# Editing a minibinder against a TauD/TfdA-like domain-containing protein

The target was a TauD/TfdA-like domain-containing protein from Dikarya.

Target sequence: MPSADPIPATVHSTIVGGHEKARRQSTKPLVYSGSLDSFKQNDFTPSIGREIPGLQIEKILTSPDADRLIRDLAITVSERGVVFLRNQDVSVHPLIALGQRLSTLTGSPSSSGLHIHPITEAGSDLGDQISVINSVKQKKGAAPAIDPLTKPSKFSSNGWHADITFEPVPSDYAILKIHTLPDSGGDTLWASGYEIYNRLSPATAKYLEGLTAIHDGNFFNPIAQRLGHPLRTEPRGSELNQGSNLQAVHPVIRTNPVTGWKSVFVNKAFTKRIVELTKDESDVILGYLFNLVALNHDNQVRFKWSKNDVAIWDNRSNWHTATYDHNEVRIGDRVVSLGDAPYLDSASVGRKEGLERREKRNGKEEKELVIREKQETPTAELK

Starting binder: MSDDDFREQLREFFDDLENSDFPFNDDSLFTKVEAFFMFFDIDEGSPDFDMFMDEFDEFLRRRR

Modelled complex:
């Protein structure tokens, strides 16, 4: 069988030819240390979503144990996809601090900071590392206006995406705080890339491993030009994230460096073409993967926001979508941290196998502890 | 979606923009455009993208 054609040199390199300077040196998965065990934690679904209702961002940032708490929070986010924190009455500065520390304490390259979106205005009151999410409606004196995005003629499933994947070094963590909410509506949903990977047959998973895709955000350019608002071309949190060509090539299947688990890494907003396939083949494969995200309801979590709730998610291994089912003001602040240039570690495994290996390892360690205790403790106590 | 349905969606989108108080952080505008493109499955270089940009040009002209 002839091999696939080489990846075009003008697009971007992948794990086999590329951004190795923007990757962590160690790919060993991180281990949760237990620092969050004193908090009540509620899983929303078996596969995705957890809330920690008693955790307060300012308290963990100022704790003498902050590093351990924040690192464990980041690991929890990476394993659960998204973590919800209730009633965070904090300004944007603690969010910025948390975003940076989630990334640095989990081993992201020192060259990766907080993302500055290409459209961010210089001199913003909130700084260039905060994105404002705003759904203002202004139709006065008429029956309640319906946002054009809520018209039933479109599938809401088109909204599933991951943030900023057009960057060579995309996000690892994202934090969203919503402080202004409609009376109803405006929920957010997340879907797990780990679970999507696990739902692939072994043959399909092997086929996809080794494929790359183009992620493109260049539609920002003509909009920015017309507004007279030039895109930020200086580095946007990583030296690789610069210039006006908002395009990157990433593996279709990537390894999450925190969990060591394989995940599907394509999204409808930015993924335009699988490099190694014909256009027709690419459209079929991407369409299938997008359907796996949108149509598997048991792989999704839907979150109903309350004022000052914060969601933290791992953008490497999850998609999310807003709902546009309201016509009232909804405002929030988003911080995005940068991780590694994406890669696939061929020795990594899917989440299901990863959890099975963890259970075997834990069972072996527990058995060894029981054996040691029997050797140190009289027989009657070992019953 | 028919062209007439899509033109109605464009009209409603730009009517909402005309009647809204634009935040001076342009992220909100680009977020609304990004969401519109996602929900209507609009790719750069498509006929729908061209229709959007024509309406966007007219919207900007009216507001200047």
């Amino acid at each position: 069988m002839p091999s696939a054609d080489p990846i075009p040199a003008t697009v971007h390199s992948t794990i086999v030819g590329g951004h190795e300077k923007a990757r962590r040196q160690s790919t060993k998965p991180l281990v949760y240390s237990g620092s969050l065990d004193s908090f009540k934690q509620n899983d929303f679904t078996p596969s995705i979503g957890r809330e920690i209702p008693g955790l307060q961002i300012e308290k963990i940032l100022t704790s003498p144990d902050a590093d351990r708490l924040i690192r464990d929070l980041a690991i929890t986010v990476s394993e659960r996809g998204v973590v919800f924190l209730r009633n965070q009455d904090v300004s944007v500065h603690p969010l910025i601090a948390l975003g940076q520390r989630l990334s640095t304490l989990t081993g992201s390259p020192s060259s990766s900071g907080l993302h500055i979106h290409p459209i961010t205005e210089a001199g913003s009151d909130l700084g260039d590392q905060i994105s404002v999410i705003n759904s203002v409606k202004q139709k006065k004196g008429a029956a309640p206006a319906i946002d054009p995005l809520t018209k039933p003629s479109k599938f809401s499933s088109n909204g599933w995406h991951a943030d900023i994947t057009f960057e060579p070094v995309p996000s690892d963590y994202a934090i969203l705080k919503i402080h202004t909410l409609p009376d109803s509506g405006g929920d957010t949903l997340w879907a797990s890339g780990y679970e999507i990977y696990n739902r692939l047959s072994p043959a399909t998973a092997k086929y996809l491993e080794g494929l790359t895709a183009i992620h493109d955000g260049n539609f920002f350019n003509p909009i920015a030009q017309r507004l007279g608002h030039p895109l930020r071309t200086e580095p946007r949190g990583s030296e690789l994230n610069q210039g006006s060509n908002l395009q990157a090539v990433h593996p279709v299947i990537r390894t999450n460096p925190v969990t060591g688990w394989k995940s599907v890494f394509v999204n409808k907003a930015f993924t335009k073409r699988i490099v190694e396939l014909t256009k027709d083949e690419s459209d079929v494969i991407l369409g299938y993967l997008f359907n796996l995200v949108a149509l598997n309801h048991d792989n999704q979590v839907r979150f109903k926001w309350s004022k000052n709730d914060v969601a933290i998610w791992d953008n490497r291994s999850n998609w999310h979508t807003a709902t546009y089912d309201h016509n009232e003001v909804r405002i929030g602040d988003r911080v995005v941290s940068l991780g590694d240039a994406p890669y696939l570690d061929s020795a990594s495994v899917g989440r299901k196998e990863g959890l099975e290996r963890r259970e075997k390892r834990n069972g072996k360690e527990e058995k060894e502890l029981v054996i040691r205790e029997k050797q140190e403790t009289p027989t009657a106590e070992l019953k | 979606m028919s062209d007439d349905d899509f033109r109605e969606q464009l009209r409603e989108f730009f009517d909402d923009l005309e009647n809204s108080d634009f935040p001076f952080n342009d992220d909100s505008l680009f977020t609304k455009v990004e969401a519109f493109f996602m929900f209507f499955d609009i790719d750069e270089g498509s006929p729908d993208f061209d229709m959007f940009m024509d309406e966007f040009d007219e919207f900007l002209r009216r507001r200047r």

All structures and binding outcomes here are computational predictions, and none came from an assay.

## Trial 1: M1F/E44R

The binder's N-terminal M1 touched target K154, while its loop residue E44 lay against target N218, close to the like-charged D216. Carrying M1F/E44R, the binder was predicted to bind worse than the starting design, which remained the reference. The variant could not be placed reliably. Arginine might have been expected to suit D216, but any such benefit could not be separated from the effect of M1F.

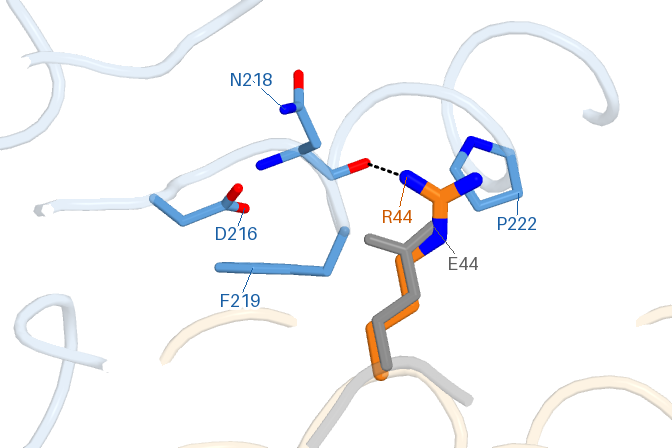
E44R beside target D216, N218, F219 and P222, with the old side chain in gray, the new one in orange and target residues in blue. Dashes in these pictures mark polar contacts in a single prediction; a bond that most other predictions lack is treated as absent in the text.

## Trial 2: K32D/E34F

On binder helix 2, K32 formed a salt bridge with target D147, and E34 rested against target F219. The predicted outcome of K32D/E34F was a gain in binding, and this became the reference.

The binder shifted, losing target contacts at M1, E12 and F13. D32 only grazed target N134, S135 and K137, whereas F34 settled among target H161, F219, A269 and F270. An aromatic ring probably suited this largely aromatic patch better than a carboxylate, although neither edit was tested alone.

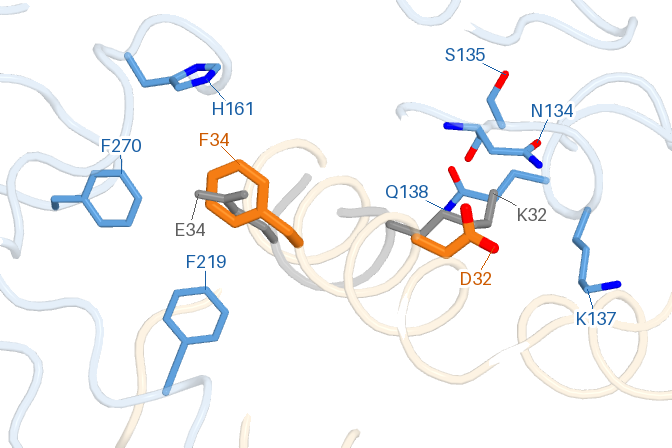
K32D/E34F with target N134, S135, K137, Q138, H161, F219 and F270.

## Trial 3: D16N/L17G

On binder helix 1, D16 brushed target K137 and P144, and L17 made no lasting target contact. For predicted binding, D16N/L17G was very harmful, and it was dropped. No dependable binding mode emerged. Such slight contacts did not explain the loss; glycine may have destabilized the helix and removed leucine's support of the fold.

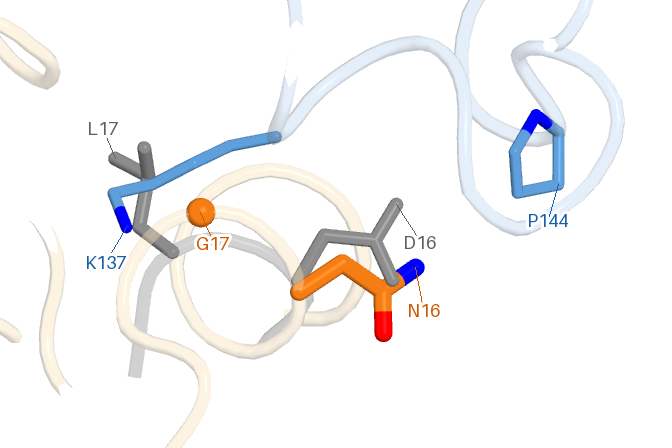
D16N/L17G laid onto the reference pose, with target K137 and P144.

## Trial 4: F6I/F49Y

F6, on binder helix 1, had no steady partner on the target, while F49, on helix 3, leaned on target P222. With F6I/F49Y introduced, binding was predicted to weaken, so the reference stayed.

I6 also stayed clear of the target, and Y49 only skimmed target F219 and P222. Binder E12 regained a salt bridge with target K151, but binder F30 lost target H229. The hydroxyl may have fitted poorly at this nonpolar contact, or I6 may have disturbed the binder's own packing.

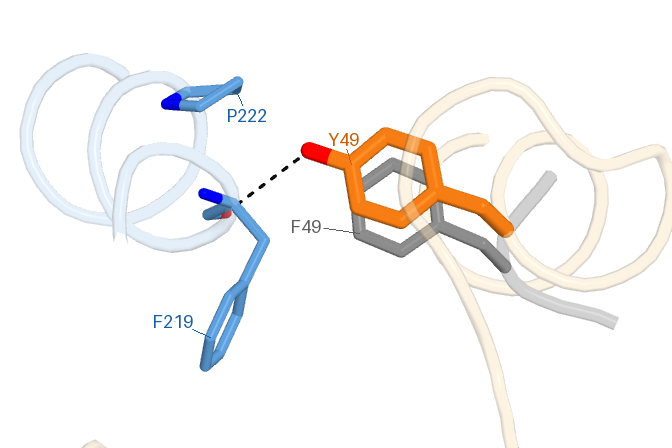
F49Y with target F219 and P222.

## Trial 5: F13L/V33A

Binder F13, on helix 1, made glancing contact with target A145, and V33, on helix 2, sat against target I223. The model said F13L/V33A weakened the interface, and the pair was set aside. The complex had no trustworthy arrangement. Both edits removed hydrophobic bulk, which could have loosened the fold or the interface, but neither could be singled out.

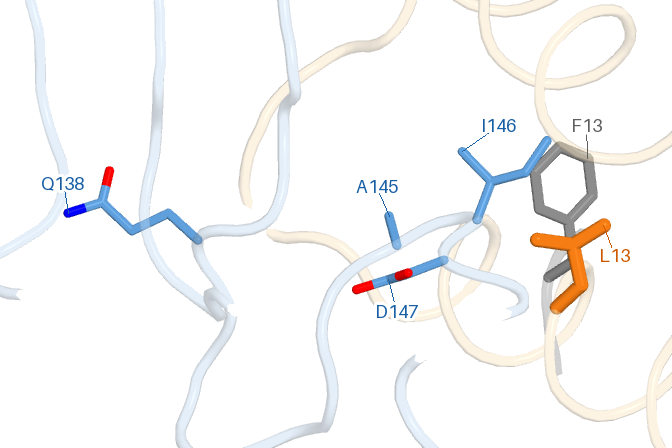
F13L with target Q138, A145, I146 and D147.

## Trial 6: P23E/F39Y

Binder loop residue P23 had no persistent target contact. F39, on helix 2, touched target I146, P148, K154 and Y324, with a backbone hydrogen bond to K154. The computed verdict on P23E/F39Y was essentially unchanged binding, and the reference was retained.

E23 likewise found no partner. Y39 hydrogen-bonded to target S153, touched S156 and Y324, and made a backbone hydrogen bond to target N158. The new interactions may simply have balanced those they replaced.

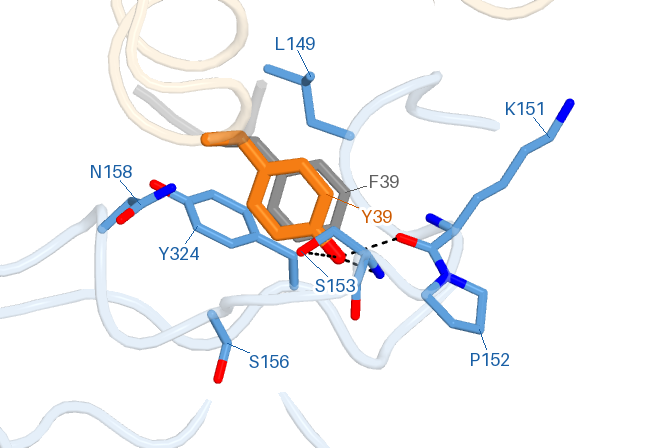
F39Y with target L149, K151, P152, S153, S156, N158 and Y324.

## Trial 7: F39M/F40N

At the end of binder helix 2, F39 still met target I146, P148, K154 and Y324, and F40 touched target A145 and K151. Carrying F39M/F40N, the binder was predicted to bind better than the reference and replaced it.

M39 lay against target S156 and Y324, with a backbone hydrogen bond to N158. N40 had no stable target contact, and binder F22 picked up target N134 and I331. Flexible methionine may have fitted more easily, or shedding a ring at 40 may have let the binder seat better.

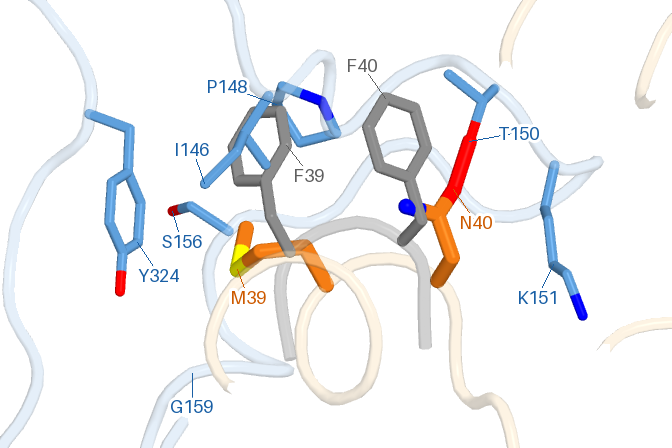
F39M/F40N with target I146, P148, T150, K151, S156, G159 and Y324.

## Trial 8: D26F/F30M

On binder helix 2, D26 touched target L227 near the like-charged E121. F30 was surrounded by target I119, F220, I223, A224, L227 and H229. The modelled outcome of D26F/F30M was no real change in binding, and neither edit was kept.

F26 spread over target I119, E121, A224, L227 and H229, with a backbone hydrogen bond to E121. M30 held most of the old pocket but gave up L227 and H229. Binder F22 and F49 also lost contacts, so gains and losses may have cancelled.

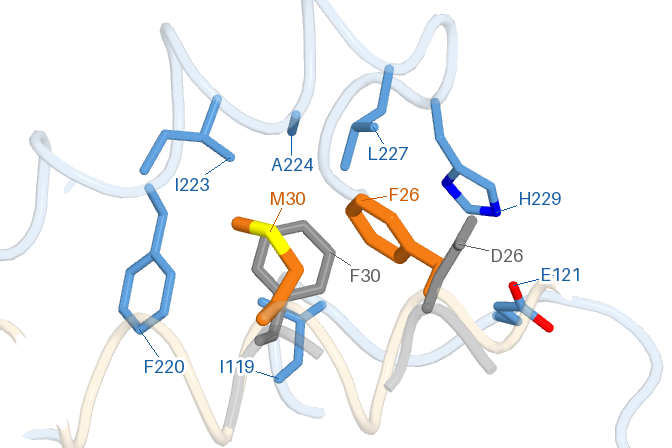
D26F/F30M with target I119, E121, F220, I223, A224, L227 and H229.

## Trial 9: L29M/M53Q

Binder L29, on helix 2, touched target L227, while M53, on helix 3, covered target P222, I223 and R226. In the prediction, L29M/M53Q was severely harmful to binding, and it was discarded.

M29 kept L227, but Q53 reached only R226. A polar amide was probably a poor replacement for methionine against the nonpolar P222 and I223, though L29M could have contributed.

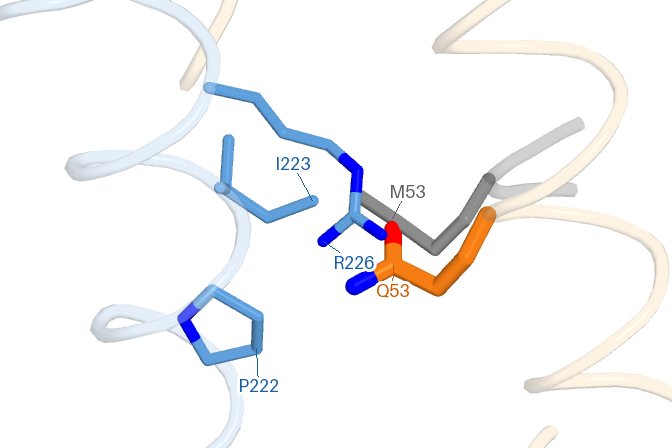
M53Q with target P222, I223 and R226.

## Trial 10: D26F

This edit changed only binder D26, which lay on target L227 and near E121. With D26F introduced, binding was expected to stay about the same, and the reference stood.

F26 touched target E121, L227 and H229, while binder F22 exchanged target N134, V329 and I331 for L227. Removing the like-charge pairing brought no net benefit, suggesting that it cost little or that the rearrangement offset the gain.

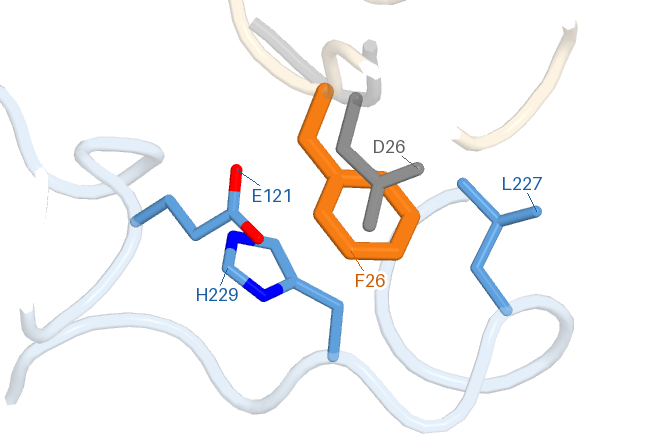
D26F with target E121, L227 and H229.

## Trial 11: M39N/M53Y

Binder M39 rested on target S156 and Y324, its backbone bonded to N158, and binder M53 covered target P222, I223 and R226. The model said M39N/M53Y greatly weakened the interface, so both methionines stayed.

The variant found no reliable placement. Asparagine may have been too short and polar to cover Y324, and tyrosine too rigid or bulky at 53. Both large losses involving M53 included a second edit, leaving its role unproven.

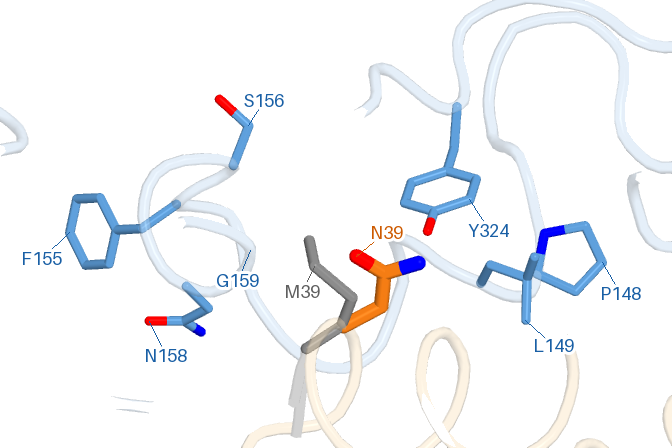
M39N with target P148, L149, F155, S156, N158, G159 and Y324.

## Trial 12: E12Q

E12, on binder helix 1, had no consistent target contact in the reference. The predicted verdict on E12Q was little change in binding, and it was not adopted. Q12 also stayed off the target, so the charge here probably mattered little.

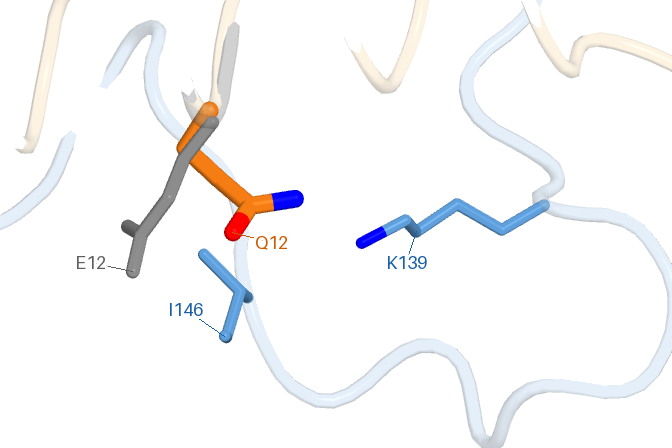
E12Q with target K139 and I146.

## Trial 13: L29F

L29, on binder helix 2, touched target L227. Carrying L29F, the binder was predicted to bind better than the reference, and the edit was carried forward.

F29 reached target I223 as well as L227. The binder shifted: its F24 gained target L227 and its D26 gained H229, while its F22 lost N134, V329 and I331. The gain belonged to this single edit, plausibly because the larger ring covered more of the target helix's hydrophobic face.

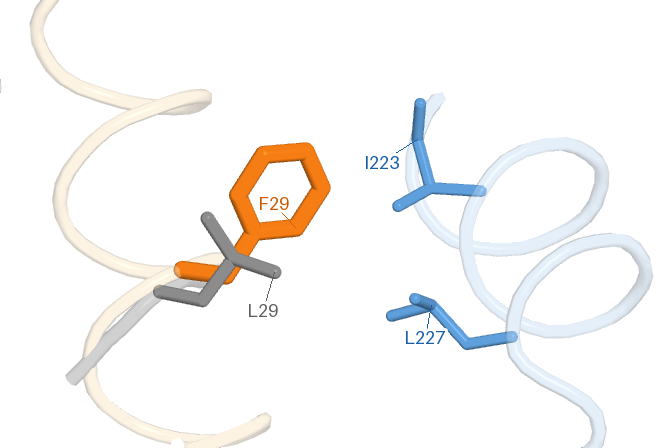
L29F with target I223 and L227.

## Trial 14: Q9H/V33A

Binder Q9, on helix 1, lightly touched target T150 and P152, and V33, on helix 2, sat against target I223. The computed outcome of Q9H/V33A was a gain in binding, making this the reference.

H9 lay against target K151, and A33 only grazed I223. As the binder shifted, its F37 gained I223 and its F22 recovered target V329. Alanine may have made room for F37, or H9 may have supplied the gain. V33A had accompanied a predicted loss in trial 5, so its effect appeared to depend on its partner edit or the background.

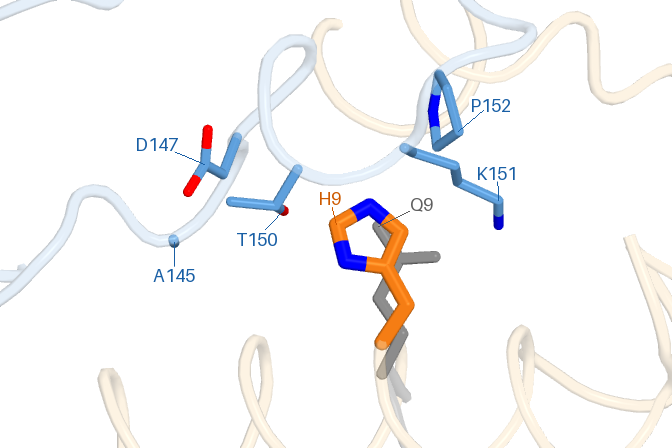
Q9H with target A145, D147, T150, K151 and P152.

## The final design

The best design carried Q9H/L29F/K32D/V33A/E34F/F39M/F40N. It was predicted to bind far better than the starting binder, with a confidently modelled interface.

Final binder: MSDDDFREHLREFFDDLENSDFPFNDDSFFTDAFAFFMMNDIDEGSPDFDMFMDEFDEFLRRRR

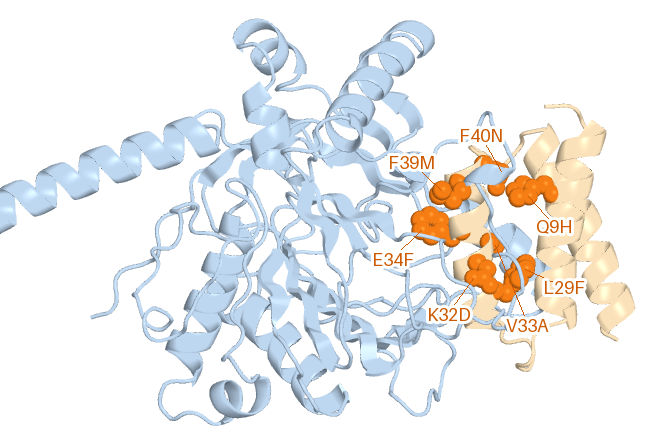
The final complex, with the target in pale blue, the binder in pale orange and side chains that differ from the start as orange spheres.

## What this target wants

The predictions favored broad hydrophobic coverage of the target helix spanning F219 to L227. Binder F29, F30 and F37 supplied it from helix 2, and F49, M53 and F56 from helix 3, with the clearest evidence for phenylalanine at 29. Nearby, the favored design placed an aromatic ring at binder 34 among target H161, F219 and F270, and flexible, nonpolar methionines at 38 and 39 against target H161 and Y324, respectively.

Charged binder residues bordered this core in the final model: D16, D41, D43 and D57 formed salt bridges with target K139, K268, K272 and R226, respectively. Their individual value was untested, and replacing like-charged residues at binder 26 or 44 yielded no predicted gain.

The predictions argued against glutamine or tyrosine at binder 53, asparagine at 39, glycine at 17, and tyrosine at 49. Each warning came from a paired edit, so the safest reading was to preserve the nonpolar contacts and the helices that presented them.